# Fitting an antibody to a charged and greasy surface

How does an antibody grip a surface where charged and oily side chains sit side by side? Burying a hydrophobic group is usually favorable, but taking a charge out of water is costly unless it finds a partner. The site on this DUF3006 domain-containing protein from Ellagibacter posed that problem, with acidic, basic and hydrophobic residues spread over helix, strands and loop.

The target sequence: MDDAIYVIDRIEEGIAVLVRDSGEKMEVPLSGLPSGAHEGSCLRPCERGFALDEGEEATRKRRIERKLNALFVD

The starting antibody Fv: VH: QVQLVESGGGVVQPGRSLRLSCAASGFAFFYSLMHWVRQAPGKGLEWVAVIGSDGGFKYSVDSVKGRFTISRDNSKNTLFLQMNSLRAEDTAVYYCAKVNFRLMLSMGFDVWGQGTTVTVSS VL: QSVLTQPPSVSAAPGQKVTISCSGSSSNIGSFPVSWYQQLPGTAPKLLIYDNNKRSSGIPDRFSGSKSGTSTTLGITGLQTGDEADYYCGTIDKSLMAKVFGGGTKLTVL

Co-folded model of the target and the binder:
């Protein structure tokens, strides 16, 4: 479990809702996030706010899709 | 903001084909799993199919396997359901639905379209 | 016939509370998270509850969900006439290798 990672759960009215694996939530203005941030983006805290972690996003997406596939293929 | 709009429904005879479309906007379609769910007149909801974000994973309920094909075009933010060899029991309102990224292992369909109606009758 | 069993209908007066049950098995509710949906007449379904007991965005706290063993329950307090709708539970079923919904419960507010 990587407690440093936030995932964008949703973006509503210019506010991004960030969630950790623990279930903790926080809200940040979209204007305070890196360009390209979207639903499902993985973010790492840094001195200037947040940085996108595209590798972590891809890894998590692949892991979830593998789990879904295993549920539908025996 | 997040919006799903289905089209392509109609009245057709048994044995014929239809292709349903679902236009997506307001979210990163490329990253989302997409689903089709149907509802026969006066009946409950029935899950039909799911497709993975890159189209590599596809699964459908046994009653439509071999007849229906789910697909997507990420460059046009569009989901499709190709429905071949249609039967009377396929008569339903067809919804496309999006699952929240974190809810992919559950039935957490957080956005639904308004549906498109398919009627299969002689 | 769904593998998830819901009562066909329930009713209660405005201001009262009601519960809607959904019974399954170890292959579905016993193994996977449950969601609940509201379908107002003539409209698409709307997500109320996900992950057994978490409210979807914008859903008031008078809606609640719970799960015990192979059963799940949607609770609604402070009933309003606008709550008249069909309600569905949903989850994954490992045996069917499919996502499944309950048969639906019609709520009437008298």
């Amino acid at each position: 479990m990587d407690d440093a990672i936030y995932v964008i759960d949703r973006i509503e009215e210019g506010i991004a809702v960030l969630v950790r694996d623990s279930g903790e939530k926080m809200e940040v203005p979209l204007s305070g996030l890196p360009s390209g941030a979207h639903e499902g983006s993985c973010l790492r805290p840094c001195e200037r706010g947040f940085a996108l972690d595209e590798g972590e996003e891809a890894t998590r997406k692949r892991r979830i899709e593998r789990k879904l596939n295993a549920l539908f293929v025996d | 903001q997040v919006q799903l709009v289905e089209s392509g429904g109609g009245v057709v005879q048994p044995g014929r084909s239809l292709r349903l479309s679902c236009a997506a906007s307001g979210f990163a379609f490329f990253y989302s799993l997409m689903h089709w769910v149907r509802q026969a007149p006066g009946k409950g909801l029935e899950w039909v199919a799911v497709i993975g974000s890159d189209g590599g994973f596809k699964y459908s309920v046994d009653s439509v396997k071999g007849r229906f094909t789910i697909s997507r075009d990420n460059s046009k933010n569009t989901l499709f359901l190709q429905m071949n060899s249609l039967r009377a029991e396929d008569t339903a309102v067809y919804y496309c639905a999006k699952v929240n990224f974190r809810l992919m292992l559950s039935m957490g369909f957080d956005v639904w379209g308004q549906g498109t109606t398919v009627t299969v009758s002689s | 016939q769904s593998v998830l069993t819901q009562p066909p209908s329930v009713s209660a007066a405005p201001g009262q509370k009601v519960t809607i049950s959904c019974s399954g098995s170890s292959s579905n509710i016993g193994s996977f998270p449950v969601s609940w949906y509201q379908q107002l007449p003539g409209t698409a379904p709307k997500l109320l509850i996900y992950d057994n007991n978490k409210r979807s965005s914008g859903i008031p706290d008078r809606f609640s969900g719970s799960k015990s063993g192979t059963s799940t329950t949607l609770g609604i307090t402070g009933l309003q006439t606008g709550d008249e709708a069909d309600y569905y539970c949903g989850t994954i079923d490992k045996s069917l290798m499919a996502k499944v919904f309950g048969g639906g419960t019609k709520l009437t507010v008298l």

All structures and binding changes here were computational predictions, and none was checked by measurement. Antibody residues are marked HC for heavy chain or LC for light chain, and unmarked residues belong to the target. Numbering runs sequentially along each chain, without an antibody numbering scheme.

## CDR-H3 and CDR-H1

The first variant had arginine in place of HC Asn100, whose contacts were unknown because the starting design could not be placed reliably on the target. It gained predicted affinity and became the best design so far. HC Arg100 formed a salt bridge with Asp9 and lay against Arg10 and Glu39. Pairing with the acid probably outweighed any repulsion from Arg10.

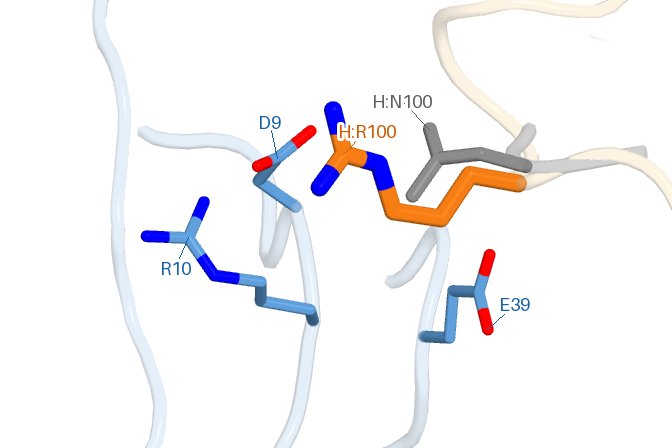
Arginine (orange) in place of HC Asn100 (gray), with target residues Asp9, Arg10 and Glu39 in blue. Here and below, any dashes link polar atoms that lie close in one sampled model; the text follows the consensus of the predictions, so the two can differ.

Next came phenylalanine in place of HC Tyr31, a CDR-H1 residue resting on His38, Glu57 and Lys61. As modeled, the mutation appeared to enhance binding, and it was carried forward. The ring kept those neighbors and added Gly40, while HC Phe30 reached His38. Elsewhere, HC Leu33 lost Leu68 and LC Met97 lost Asp74. Without its hydroxyl, the ring may have settled more comfortably against the target's loop.

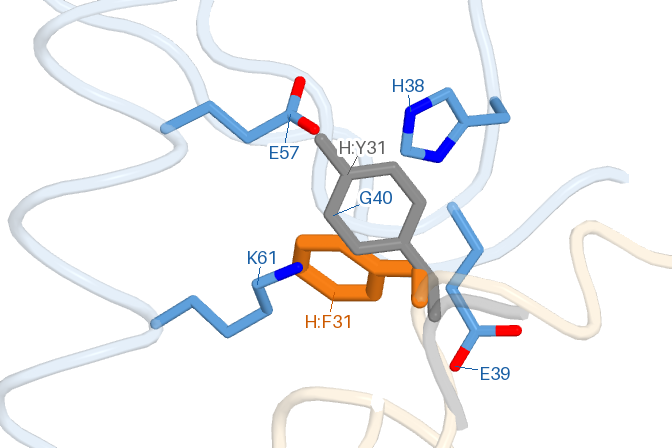
Phenylalanine in place of HC Tyr31, with the target's His38, Glu39, Gly40, Glu57 and Lys61.

## The hydrophobic end of the helix

Another variant put proline in place of HC Met107, which touched Phe72 from CDR-H3. The predicted binding verdict was unfavorable, so methionine stayed. Proline made no consistent contact with the target. Its compact ring probably lacked the reach of methionine and may also have constrained the loop.

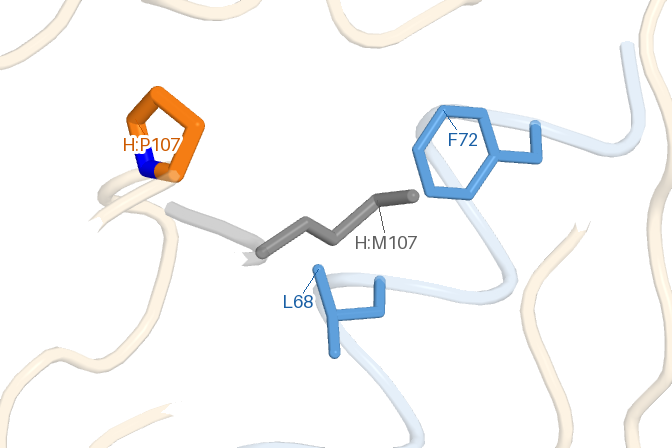
Proline in place of HC Met107, with the target's Leu68 and Phe72.

In CDR-L1, tyrosine went in place of LC Phe32, which leaned on Leu71. Set against the best design so far, this variant was predicted to be a roughly equivalent binder, and it was not adopted. Tyrosine also met Leu71, suggesting that the ring supplied the contact and the hydroxyl mattered little.

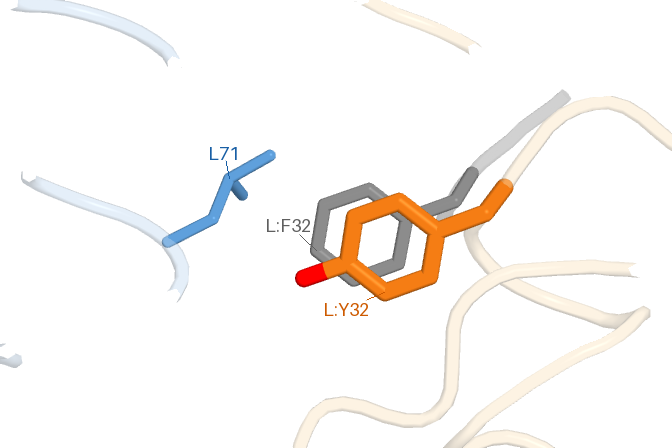
Tyrosine in place of LC Phe32, with the target's Leu71.

## Polar and charged contacts in CDR-H3 and CDR-H2

Asparagine was tried in place of HC Lys98, which formed a salt bridge with Glu39 from the base of CDR-H3. Computed affinity came out far behind the best design so far, and the complex no longer had a convincing arrangement. A shorter, neutral amide presumably could not replace the charge pair.

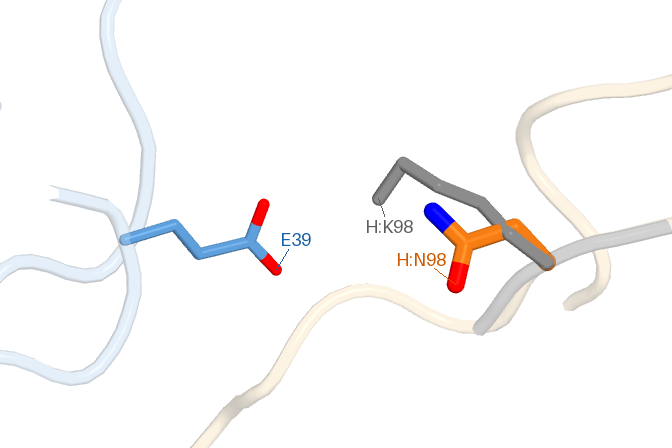
Asparagine in place of HC Lys98, overlaid on the earlier design's pose with the target's Glu39.

Arginine in place of HC Asp54 reversed a CDR-H2 charge that sat near another negative charge, Glu65. The variant lost a great deal of predicted affinity, and its position on the target became uncertain. Simple charge matching would have suggested a gain, so the contacts did not explain this result. Arginine's bulk, or a role for aspartate in shaping the loop, might have mattered.

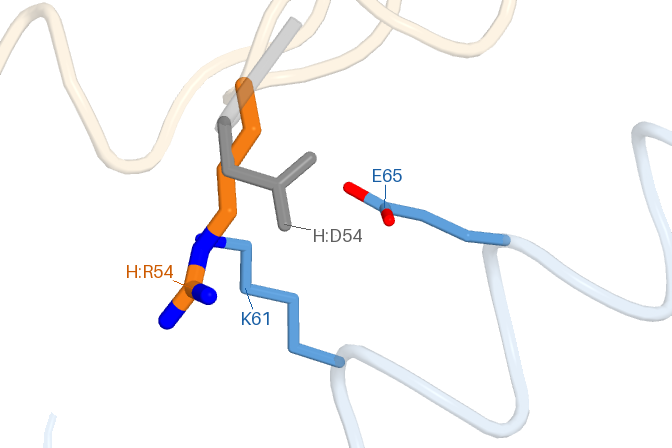
Arginine in place of HC Asp54, with the target's Lys61 and Glu65.

Glycine then went in place of HC Arg100, which paired with Asp9 close to Arg10. In the model, this appeared to impair binding. Glycine only grazed Glu39. HC Tyr59 gained packing and a hydrogen bond at Asn69 as HC Phe57 let go of it, and HC Phe101 settled against Glu39. These adjustments apparently did not repay the missing salt bridge.

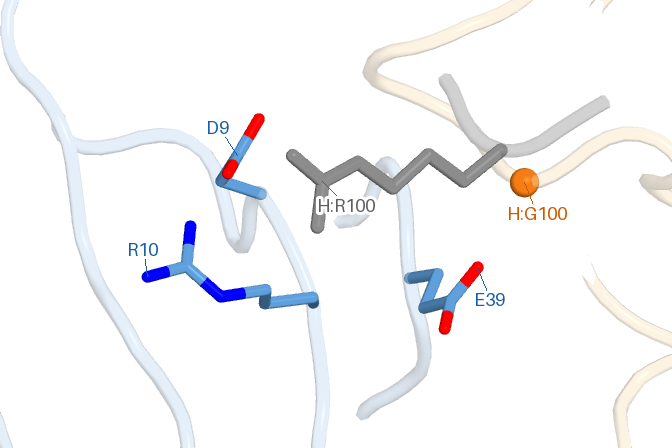
Glycine in place of HC Arg100, with the target's Asp9, Arg10 and Glu39.

Lysine in place of HC Arg100 offered a different positive group to the same Asp9 and Arg10 neighborhood. Here the computed binding verdict was strongly unfavorable, with no dependable placement on the target. Charge alone seemed insufficient, perhaps because arginine's flat guanidinium group offers a hydrogen-bonding geometry that lysine cannot copy. Why lysine fared worse than glycine remained unclear.

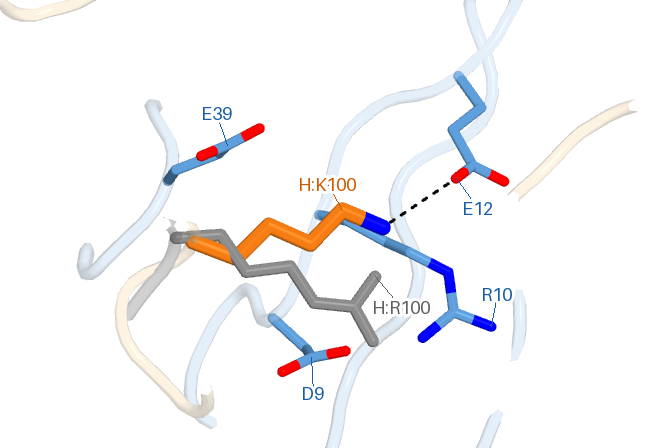
Lysine in place of HC Arg100, with the target's Asp9, Arg10, Glu12 and Glu39.

Back in CDR-H2, glycine went in place of HC Ser53. Serine touched Lys61 and hydrogen-bonded to both Lys61 and Glu65, with a backbone hydrogen bond to Glu65 as well. The variant was predicted to be a much weaker binder than the best design so far. Glycine scarcely reached either partner, while HC Phe30 lost His38 and HC Phe31 lost Gly40. The serine hydroxyl likely helped seat both antibody loops.

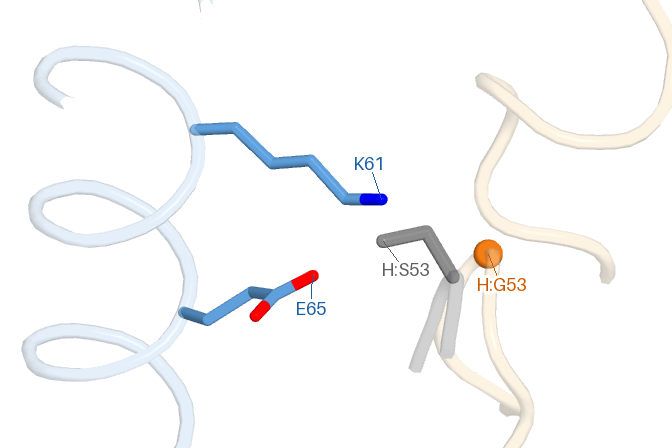
Glycine in place of HC Ser53, with the target's Lys61 and Glu65.

## The middle of the helix

Arginine was tried in place of HC Phe101, a CDR-H3 residue nestled among Val7, Gly40 and Ile64, with a backbone hydrogen bond to Glu39. Its predicted affinity came out far behind, and no trustworthy binding geometry emerged. This largely nonpolar niche probably suited an aromatic ring much better than a charge.

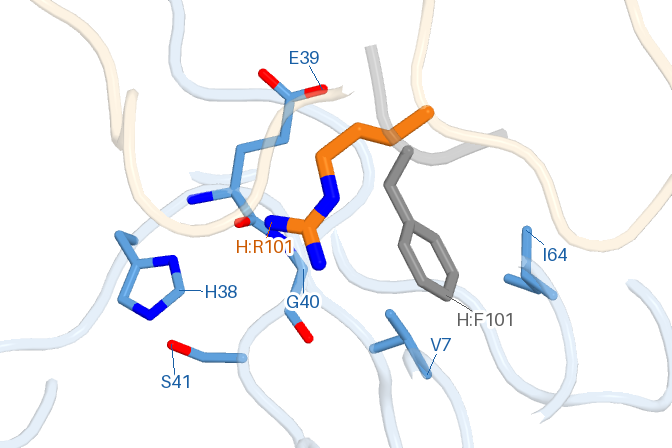
Arginine in place of HC Phe101, overlaid on the earlier design's pose near the target's Val7, Glu39, Gly40 and Ile64.

Valine in place of HC Leu33 shortened a CDR-H1 side chain that touched Glu65. The variant gained modeled affinity and became the best design so far. Valine contacted both Glu65 and Leu68, HC Phe101 reached Arg60 and Lys61, and HC Met104 reached Glu65. The smaller hydrophobic group may have let the helix sit closer to the antibody.

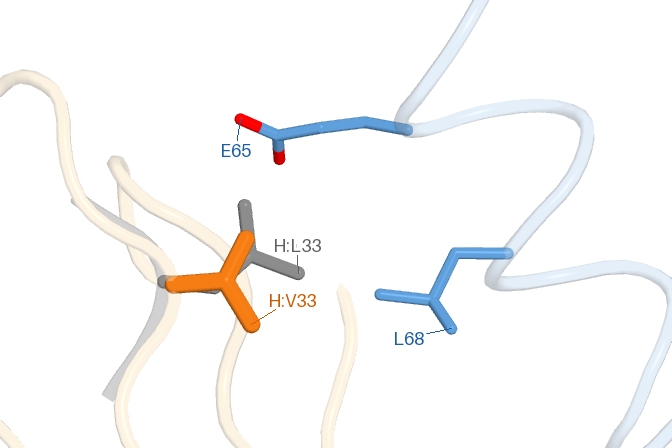
Valine in place of HC Leu33, with the target's Glu65 and Leu68.

The following variant had lysine in place of HC Val33, which now lay against Glu65 and Leu68. The modeled mutation appeared to impair binding severely, leaving the antibody's placement unresolved. Although Glu65 offered an opposite charge, a long, charged side chain probably fitted poorly in a tight space beside Leu68.

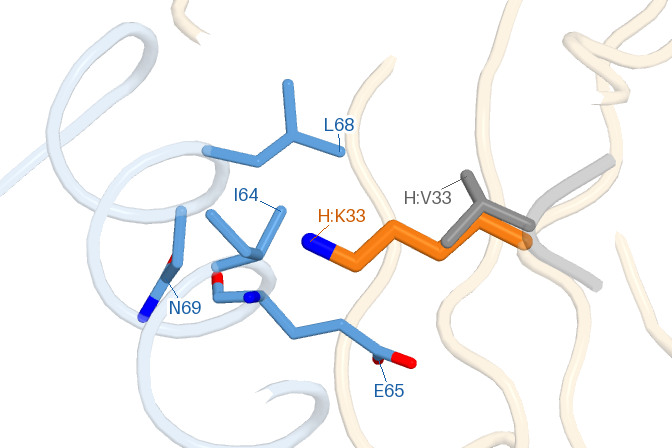
Lysine in place of HC Val33, overlaid on the earlier design's pose with the target's Ile64, Glu65, Leu68 and Asn69.

## The strand contact at Asp9

Glycine in place of HC Arg100 was revisited with HC Val33 present. Arginine still bridged to Asp9 and rested against Arg10 and Glu39. The predicted binding verdict was unfavorable. Glycine again just brushed Glu39; HC Phe101 gained packing there but lost Arg60 and Lys61, and HC Arg102 lost Val19. The arginine seemed to support its neighbors' contacts as well as making its own.

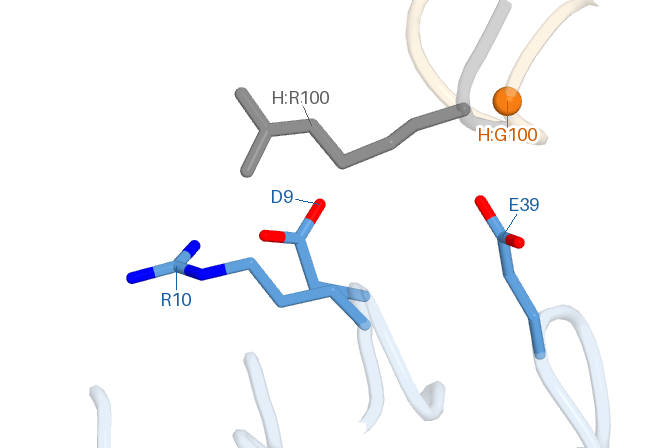
Glycine in place of HC Arg100, shown with the target's Asp9, Arg10 and Glu39.

## The aromatic residues of CDR-H2 and CDR-H1

Leucine went in place of HC Tyr59, a CDR-H2 ring touching Phe72. This variant was expected to be a weaker binder than the best design so far. Leucine still met Phe72, but HC Trp47 and HC Val50 no longer did, and HC Val33 lost Leu68. Tyrosine's broad ring may have held that hydrophobic cluster together.

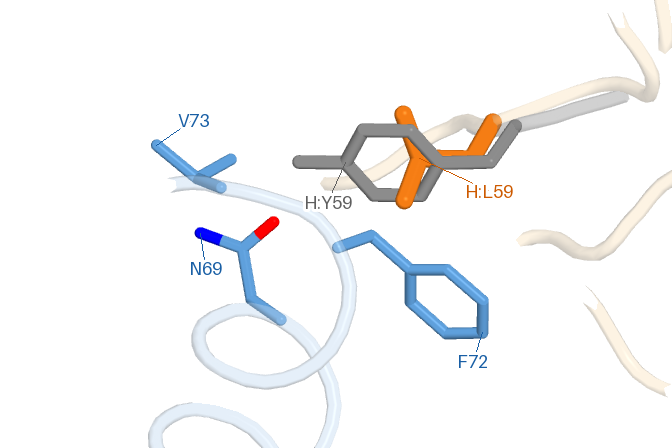
Leucine in place of HC Tyr59, with the target's Asn69, Phe72 and Val73.

Tryptophan in place of HC Phe31 enlarged a ring that contacted His38, Glu39, Gly40, Glu57 and Lys61. Computed affinity came out behind. Tryptophan gained a backbone hydrogen bond to Lys61 but lost Glu39 and Gly40, while HC Met104 parted from Glu65 and Leu68. The larger ring probably disturbed the fit between the target's loop and helix.

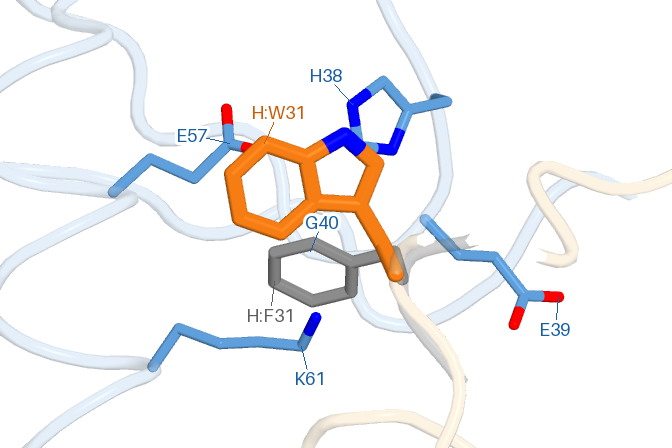
Tryptophan in place of HC Phe31, with the target's His38, Glu39, Gly40, Glu57 and Lys61.

Arginine was then put in place of HC Phe57, which covered Glu65, Leu68 and Asn69 from CDR-H2. The variant suffered a large loss of predicted affinity and could not be positioned with confidence. Any attraction to Glu65 apparently failed to replace a nonpolar ring lying across the helix.

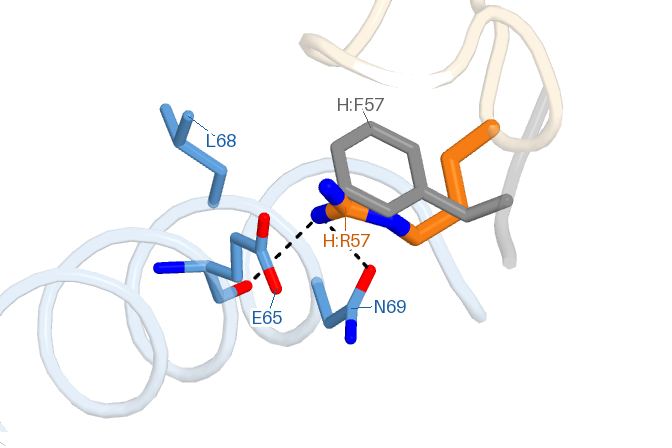
Arginine in place of HC Phe57, with the target's Glu65, Leu68 and Asn69.

Tyrosine in place of HC Phe31 returned a hydroxyl to the ring beside His38, Glu39, Gly40, Glu57 and Lys61. As modeled, it appeared to impair binding, so phenylalanine stayed. Tyrosine hydrogen-bonded to the Gly40 backbone but lost Glu39, and HC Met104 again lost Glu65 and Leu68. As with tryptophan, a new hydrogen bond seemed not to compensate for poorer packing.

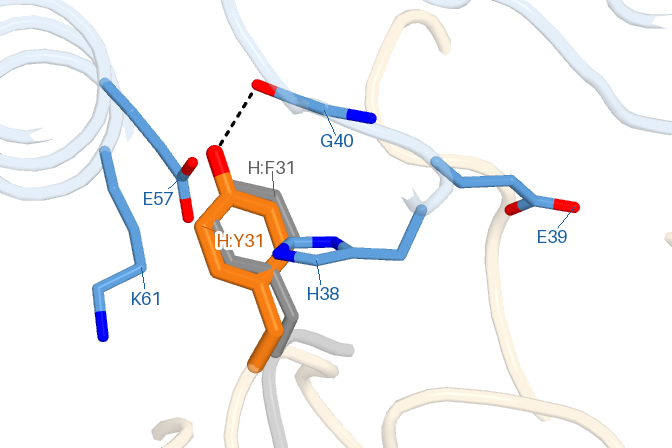
Tyrosine in place of HC Phe31, with the target's His38, Glu39, Gly40, Glu57 and Lys61.

## The interface as a whole

The best design overall carried arginine in place of HC Asn100, phenylalanine in place of HC Tyr31 and valine in place of HC Leu33. Its predicted binding ranked far above that of the start, and confidence in its modeled interface was moderate.

Its sequence: VH: QVQLVESGGGVVQPGRSLRLSCAASGFAFFFSVMHWVRQAPGKGLEWVAVIGSDGGFKYSVDSVKGRFTISRDNSKNTLFLQMNSLRAEDTAVYYCAKVRFRLMLSMGFDVWGQGTTVTVSS VL: QSVLTQPPSVSAAPGQKVTISCSGSSSNIGSFPVSWYQQLPGTAPKLLIYDNNKRSSGIPDRFSGSKSGTSTTLGITGLQTGDEADYYCGTIDKSLMAKVFGGGTKLTVL

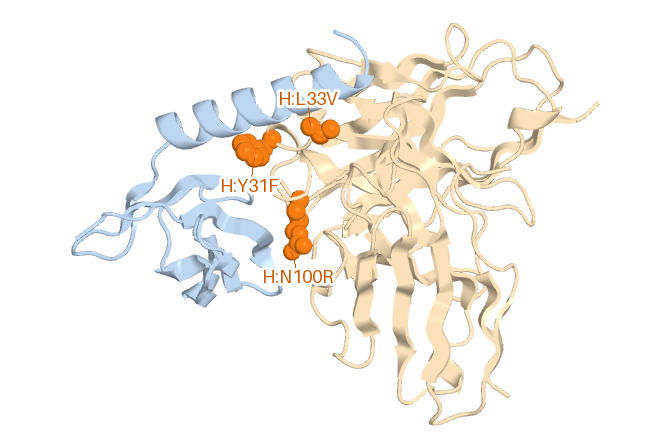
The final complex, with the target pale blue, the antibody pale orange and side chains that differ from the start as orange spheres.

The predictions favored an interface carried mostly by the heavy chain, with specific partners for the target's charges: arginine at HC 100 for Asp9, lysine at HC 98 for Glu39, and serine at HC 53 for Lys61 and Glu65. They also preferred aspartate to arginine at HC 54, despite the neighboring acid.

For packing, they favored phenylalanine at HC 31, HC 57 and HC 101, a compact valine at HC 33, and HC Tyr59 and HC Met107 against Phe72. LC 32 accepted either phenylalanine or tyrosine. They argued against long positive side chains at HC 33, HC 57 and HC 101, bulkier rings at HC 31, trimming the polar anchors, and treating lysine as interchangeable with arginine at HC 100.